Nanobody binding to phenylacetic acid degradation b

A tryptophan on a helix is the most distinctive residue of this site on phenylacetic acid degradation b, a protein from candidate division KSB1 bacterium. An acidic loop follows the helix, and strand residues lie alongside. All structures and binding outcomes here are computational predictions, and none comes from an assay.

Target sequence: MATQQIYEVFARKTHEEALVHVGSVNAPNDELAKVYAWTAYDEETWVEMCVVCRREIIPVLNPVEKPIWGN

Starting nanobody, 125 residues: DVQLVESGGGLVNPGGSLRLSCAASGRTFNIRAIGWFRQAPGKEREFVVAIKLRRDNDDAVSLEGRFTISRDNAKNTVYLQINSLRPEDTAVYYCASLTVRLDESTGVLVVILYWGQGTLVTVSS

Computed backbone of the complex, before any changes:
Amino acid sequence: MATQQIYEVFARKTHEEALVHVGSVNAPNDELAKVYAWTAYDEETWVEMCVVCRREIIPVLNPVEKPIWGN
Amino acid sequence: DVQLVESGGGLVNPGGSLRLSCAASGRTFNIRAIGWFRQAPGKEREFVVAIKLRRDNDDAVSLEGRFTISRDNAKNTVYLQINSLRPEDTAVYYCASLTVRLDESTGVLVVILYWGQGTLVTVSS
Repeated sequence: MATQQIYEVFARKTHEEALVHVGSVNAPNDELAKVYAWTAYDEETWVEMCVVCRREIIPVLNPVEKPIWGN
Repeated sequence: DVQLVESGGGLVNPGGSLRLSCAASGRTFNIRAIGWFRQAPGKEREFVVAIKLRRDNDDAVSLEGRFTISRDNAKNTVYLQINSLRPEDTAVYYCASLTVRLDESTGVLVVILYWGQGTLVTVSS
């Protein structure tokens, strides 16, 4: 069975707005991630929605702790 | 406990059309969307089309324009219309319900699929 991966979901309500992070979904691959995001984030009418697998996001700063420069 | 029963499969000629039905029963109140998937011999199951059940509009996504989906809320039934049938459309077609649960430990939404038994569509040459 395909391993579930976390996908981050970005969307916007109007063409004049930037894409913003609206949440996450678990999905086994890119194609199902699109269907799942479309299904799960349905409280707004979106003009654009996209997903990115969390593993493809390159971290710059640690999200939990204050950054330590230079070590 | 949701039950999905597909019907309408069969043998059709190339260029023809077919309408598949998916009747839902049981605990249907949590279903966010109903979709159709297909599995040809030797291939993985692939997404075809889905429709949202919680909106007033016909909000749907499809693999290609030959596949259209509609619903009849009075009958708790979703229909897949397949036009311009080709031999490569030969597959077992499955209806699936999509429900959404929040995984509180991660804050991530999880979509859970419940499958019907499938209906065979064969397109002759």

Numbering is sequential along each chain, not by an antibody scheme. Target residues are labelled as such, and all others are the binder's. Each variant is built from and compared with the reference, the best design so far.

In the starting model, CDR2 gathers around target Trp38, while Arg32 in CDR1 forms a salt bridge with target Asp42. Framework Phe37 and Phe47 rest on target Leu32 and Val35, respectively. CDR3 spans target Tyr36, Thr39, Ala40 and Tyr41 and reaches the strand at target Ser24 and Val25.

Variant 1. The substitutions are p.Asn57Thr and p.Asp58Phe, in CDR2. Predicted affinity for the target: improved. Neither position holds a steady contact before or after, so the contacts do not explain the gain. Removing a negative charge near a partly acidic site is one possible reason. Both substitutions enter the reference.

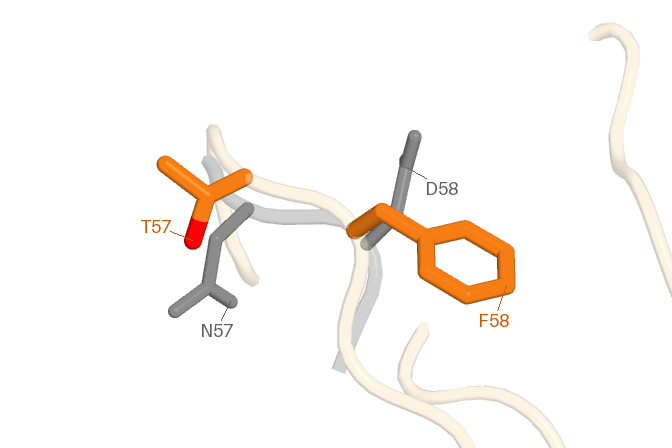
Close-up of p.Asn57Thr and p.Asp58Phe, with old side chains gray and new ones orange; target residues, blue in these close-ups, are too distant to be drawn here. Each close-up shows one of several predicted models, with close polar atoms joined by dashes; the discussion ignores those that don't recur across predictions.

Variant 2. Next to the reference, the variant with p.Ala50Tyr, p.Leu109Tyr and p.Leu113Met is predicted to bind far worse. In CDR2, Tyr50 adds target Val35 to the Trp38 contact that alanine makes, while Val61 loses that tryptophan. In CDR3, Tyr109 gains backbone hydrogen bonds to target Ser24 and Asn26, and Met113 stays against target Tyr36. A ring at position 50 may crowd the helix despite the added contacts. The reference stands.

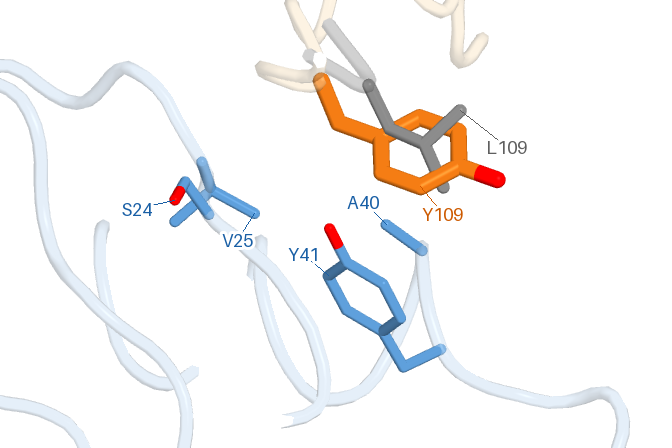
Close-up of p.Leu109Tyr with target Ser24, Val25, Ala40 and Tyr41.

Variant 3. After p.Ala33Asn, p.Arg55Gly and p.Leu113Ala, predicted affinity is about the same. Asn33 in CDR1 turns a marginal contact with target Thr39 into a closer one. Gly55 gives up a hydrogen bond to the backbone of target Asp42, and Ala113 no longer reaches target Tyr36. Phe58 settles against target Lys34, Val35 and Trp38, perhaps offsetting these losses. The reference is kept.

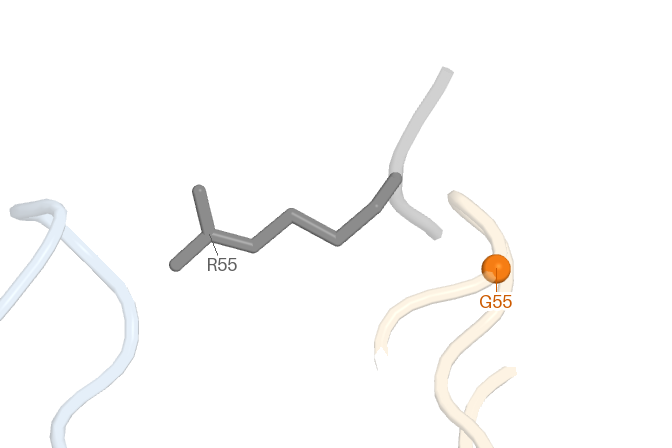
Close-up of p.Arg55Gly, with the old binder laid onto the new pose and no target residue near enough to draw.

Variant 4. When p.Ile51Phe, p.Lys52Trp and p.Asp59Met are introduced into CDR2, predicted binding is essentially unchanged. Lys52 hydrogen-bonds to the backbone of target Trp38; Trp52 instead covers target Val35, Trp38 and Thr39 and hydrogen-bonds to the threonine. Phe51 and Met59 contribute little contact. Arg54 gains a salt bridge with target Asp42, but Ala50 and Val61 leave target Trp38, suggesting an even trade. Nothing is carried forward.

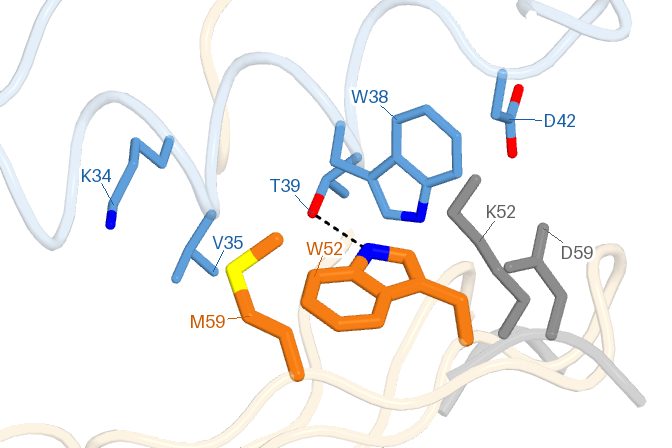
Close-up of p.Lys52Trp and p.Asp59Met with target Lys34, Val35, Trp38, Thr39 and Asp42.

Variant 5. Modelled with the target, the variant carrying p.Ile31Val, p.Val108Ala and p.Leu109Arg appears to be a stronger binder. Arg109 keeps leucine's contacts with target Ala40 and Tyr41, adding a salt bridge to target Glu43 and a hydrogen bond to the backbone of target Ala40. Its own backbone pairs with target Ser24 and Asn26. Arginine plausibly suits this spot because its long stem can pack while its charged tip meets the acidic loop. Ala108 still touches target Ser24 and Val25, and Val31 has no steady contact. Nearby, Thr106 gains target Ile6 and Val110 gains target Asn26. All three substitutions join the reference.

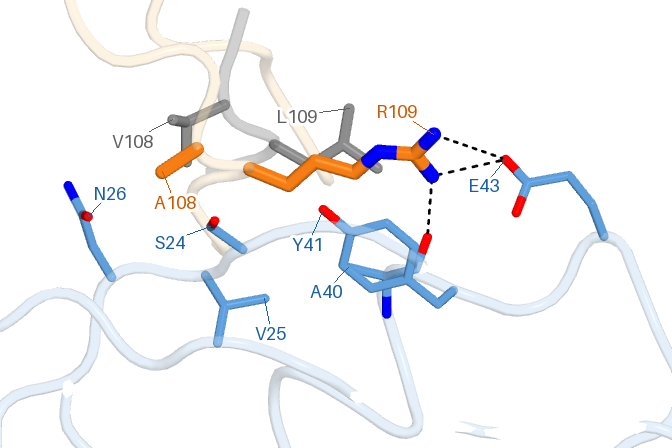
Close-up of p.Leu109Arg and p.Val108Ala with target Ser24, Val25, Asn26, Ala40, Tyr41 and Glu43.

Variant 6. The substitutions are p.Arg32Tyr and p.Leu113Ile. Predicted affinity: roughly maintained. Tyr32 lies against target Thr39, giving up the salt bridge to target Asp42, but Lys52 forms one in its place. That acid may therefore accept more than one positive partner. Ile113 meets target Tyr36 as leucine does. The reference stays as it is.

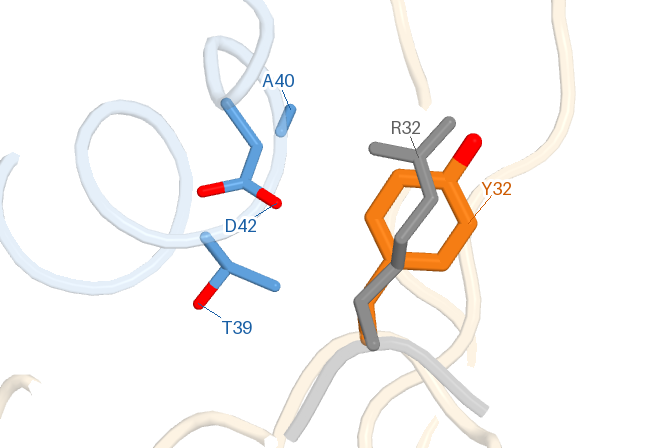
Close-up of p.Arg32Tyr with target Thr39, Ala40 and Asp42.

Variant 7. Compared with the reference, the p.Ile51Trp, p.Asp59Glu and p.Val110Leu variant binds worse in the prediction. Positions 51 and 59 only graze target Trp38 before and after, and Leu110 keeps valine's contact with target Asn26. The larger side chains gain no partners, while Ala50 loses target Trp38, which may account for some of the decline. The variant is set aside.

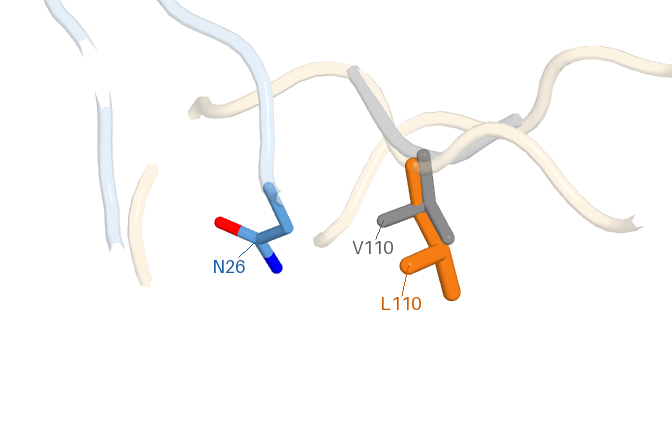
Close-up of p.Val110Leu with target Asn26.

Variant 8. After p.Ala33Leu and p.Val100Ile, computed affinity is much lower. Leu33 presses against target Trp38 and Thr39, which alanine only brushes, and Ile100 in CDR3 remains on target Ala40. Meanwhile Ala50 and Val61 lose target Trp38, and Leu98 loses target Thr39. Added bulk may displace the helix, although variant 3 loses the same contacts without a predicted penalty, so this explanation is incomplete. Neither substitution is kept.

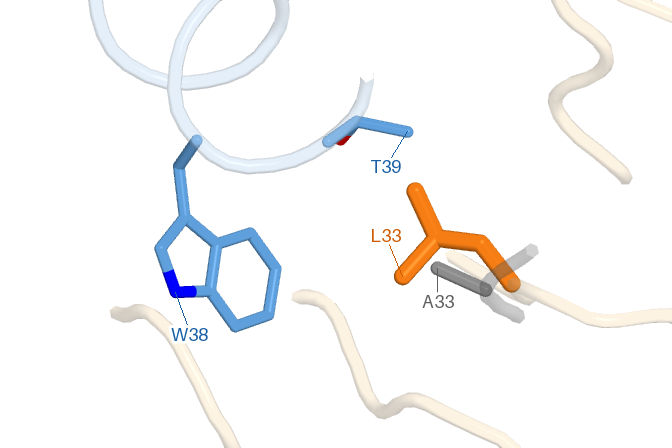
Close-up of p.Ala33Leu with target Trp38 and Thr39.

Variant 9. With p.Arg54Gly and p.Val111Phe introduced, predicted binding is weakened. Gly54 drops arginine's faint contact with target Asp42 and removes a positive charge near the acidic loop. In CDR3, Phe111 extends from target Tyr36 to Thr39 and Ala40, but Ala50 and Val61 slip off target Trp38. Either the lost charge or the larger ring could be responsible. The reference holds.

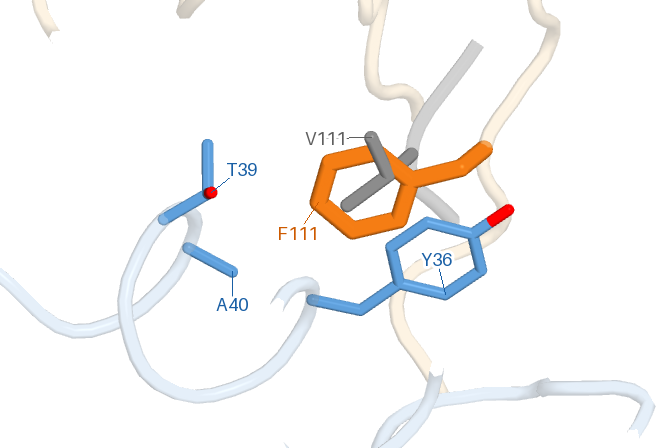
Close-up of p.Val111Phe with target Tyr36, Thr39 and Ala40.

Variant 10. In the modelled complex, the p.Asp59Ala, p.Val100Gln and p.Asp103Tyr variant seems a weaker binder. Ala59 and Tyr103 lose the aspartates' marginal contacts with target Trp38 and Asn26, respectively, and Val110 also leaves that asparagine. Gln100 still meets target Ala40, but its amide gains no hydrogen bond there and probably suits a methyl group less well than valine does. The reference is unchanged.

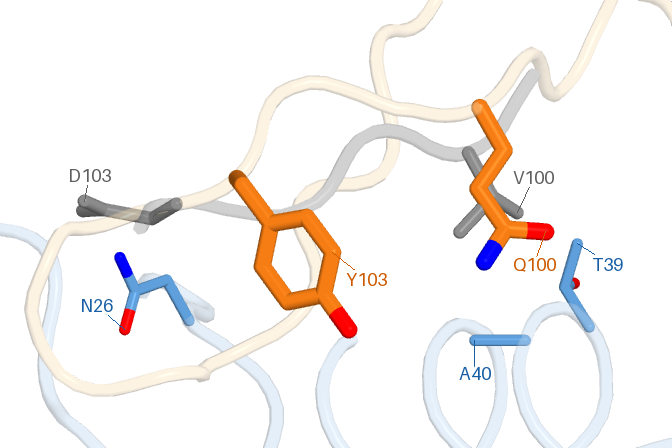
Close-up of p.Val100Gln and p.Asp103Tyr with target Asn26, Thr39 and Ala40.

Variant 11. The substitutions are p.Ala50Met and p.Arg109Asn. Predicted affinity: sharply worsened. Asn109 touches target Ala40 and hydrogen-bonds to target Tyr41, but the salt bridge to target Glu43 and the backbone pairing with the strand disappear. Thr106 and Val110 lose their contacts too. Met50 reaches target Val35 as well as Trp38, like tyrosine in variant 2. Crowding at position 50 and a loosened CDR3 may both contribute, and neither substitution is retained.

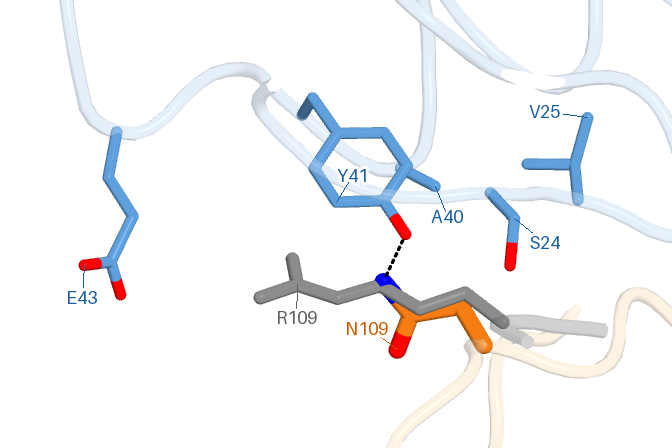
Close-up of p.Arg109Asn with target Ser24, Val25, Ala40, Tyr41 and Glu43.

Variant 12. Next to the reference, the p.Lys52Asn, p.Asp56Ser and p.Leu98Met variant is expected to bind better. Asn52 stays against target Trp38 but gives up lysine's backbone hydrogen bond there and its contact with target Asp42. Ser56 removes a negative charge and skims the tryptophan. Met98 in CDR3 adds target Val35 to its Thr39 contact. Phe58 gains target Lys34 and Val35, and Arg54 replaces Arg55 at the backbone of target Asp42. Better nonpolar coverage of the helix may explain the gain. All three substitutions enter the reference.

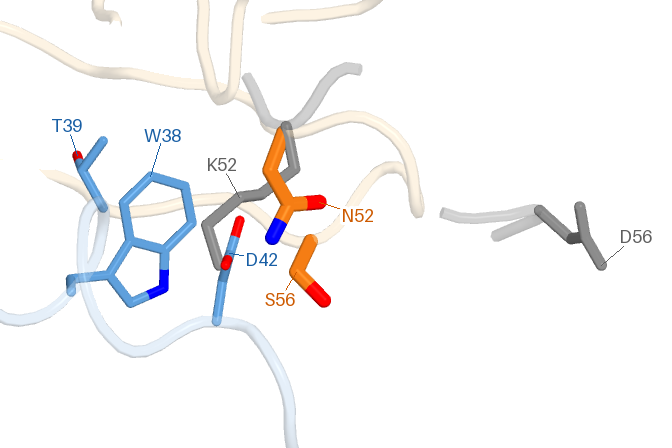
Close-up of p.Lys52Asn and p.Asp56Ser with target Trp38, Thr39 and Asp42.

Variant 13. After p.Asn52Tyr, p.Arg54Lys and p.Ala108Val, predicted affinity is lower. Tyr52 adds hydrogen bonds to target Trp38, and Val108 extends to target Ile6 and Asn26. Lys54 loses the bond to the backbone of target Asp42, which Arg55 takes over. Phe58, however, comes away from target Lys34, Val35 and Trp38, and that loss may outweigh the additions. The reference remains.

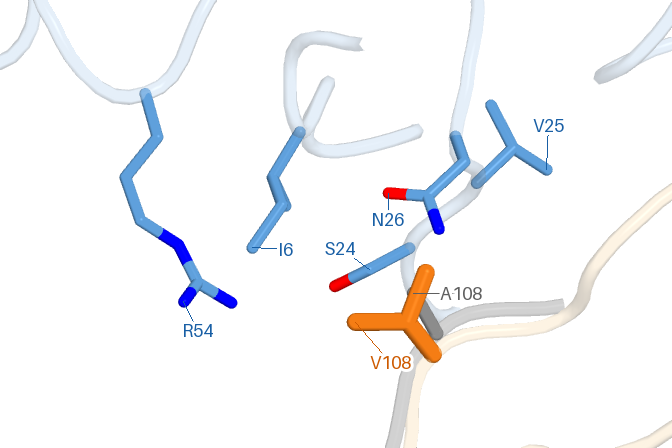
Close-up of p.Ala108Val with target residues including Ile6, Ser24, Val25 and Asn26.

Variant 14. When p.Val100Phe, p.Val110Ile and p.Leu113Asn are introduced into CDR3, modelled binding is weakened. Phe100 and Ile110 keep their respective partners, target Ala40 and Asn26, and Asn113 swaps nonpolar contact with target Tyr36 for a hydrogen bond. Met98 and Val111 lose target Thr39, and Arg32 loses its bond to the backbone of target Ala40. The ring at position 100 may be pushing its neighbours off the helix. None is carried forward.

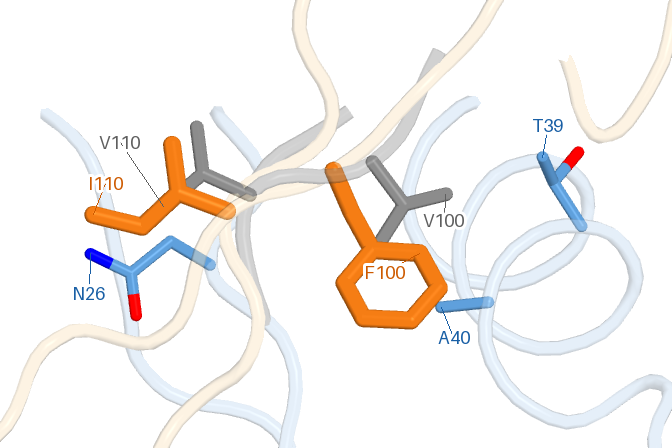
Close-up of p.Val100Phe and p.Val110Ile with target Asn26, Thr39 and Ala40.

Variant 15. Modelled in complex, the p.Ser56Gln, p.Arg109Ile and p.Val110Asn variant appears to bind about as well as the reference. Ile109 loses the salt bridge to target Glu43 but, unlike Asn109, preserves the backbone pairing with the strand. New hydrogen bonds may compensate: Gln56 and Arg54 reach target Thr45, while Asn110 and Asp103 reach target Asn26. The reference is retained.

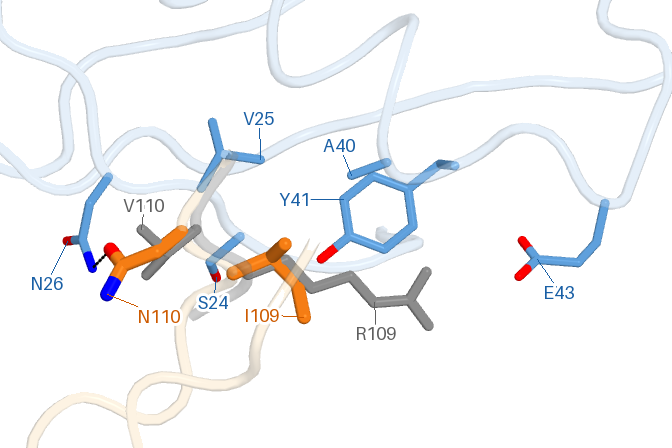
Close-up of p.Arg109Ile and p.Val110Asn with target Ser24, Val25, Asn26, Ala40, Tyr41 and Glu43.

Variant 16. The substitutions are p.Asn52Gln and p.Val100Ile. Predicted affinity: worsened. Gln52 adds a hydrogen bond to the backbone of target Trp38, and Ile100 stays on target Ala40. As in variant 8, which also has Ile100, Ala50 loses target Trp38 and Arg32 or its neighbours rearrange; here Arg32 loses its bond to the backbone of target Ala40. Extra bulk at position 100 is a plausible cause, though it is never tested alone. Neither substitution is kept.

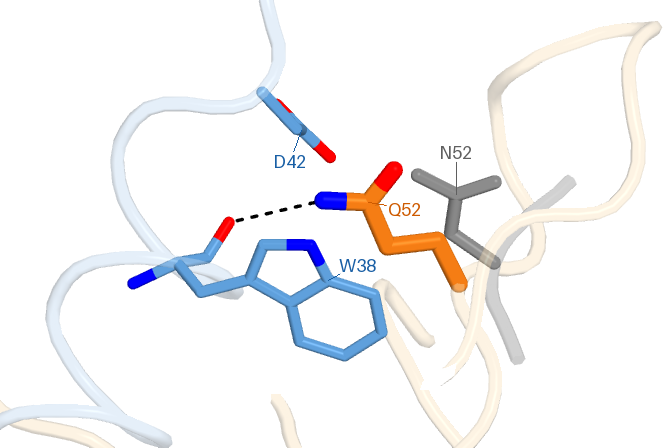
Close-up of p.Asn52Gln with target Trp38 and Asp42.

The best design overall is variant 12, which also carries the substitutions of variants 1 and 5. It is predicted to bind far better than the starting nanobody, with a confidently modelled interface.

Final sequence: DVQLVESGGGLVNPGGSLRLSCAASGRTFNVRAIGWFRQAPGKEREFVVAINLRRSTFDAVSLEGRFTISRDNAKNTVYLQINSLRPEDTAVYYCASMTVRLDESTGARVVILYWGQGTLVTVSS

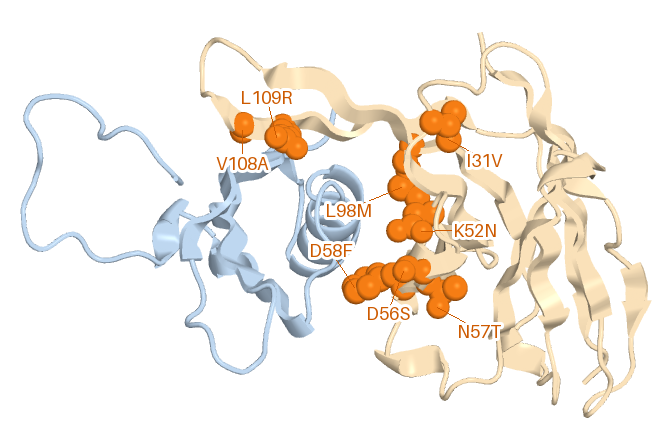
The whole final complex, with the target pale blue, the binder pale orange and side chains that differ from the start shown as orange spheres.

Because substitutions arrive in groups, preferences at single positions are inferences. Along the helix, the predictions favor close, mostly nonpolar coverage: Ala50 and Asn52 at target Trp38, aromatic Phe58 across target Lys34, Val35 and Trp38, and flexible Met98 over target Val35 and Thr39. Framework Phe37 and Phe47, with Val111 and Leu113 at target Tyr36, complete this surface, although position 113 tolerates some change.

At the strand, they favor a small Ala108 and backbone pairing from position 109. At the acidic loop, they favor positive partners: Arg109 for target Glu43, and Arg32 and Arg54 around target Asp42. The salt bridges from Arg32 and Arg109 each appear replaceable when other contacts compensate.

The main thing the predictions disfavor is extra bulk against the helix. Every variant that enlarges Ala50 or Val100 is predicted to bind worse, as are those with Leu33, with Phe111 or without Arg54. New contacts at a substituted position are a poor guide unless the surrounding contacts survive.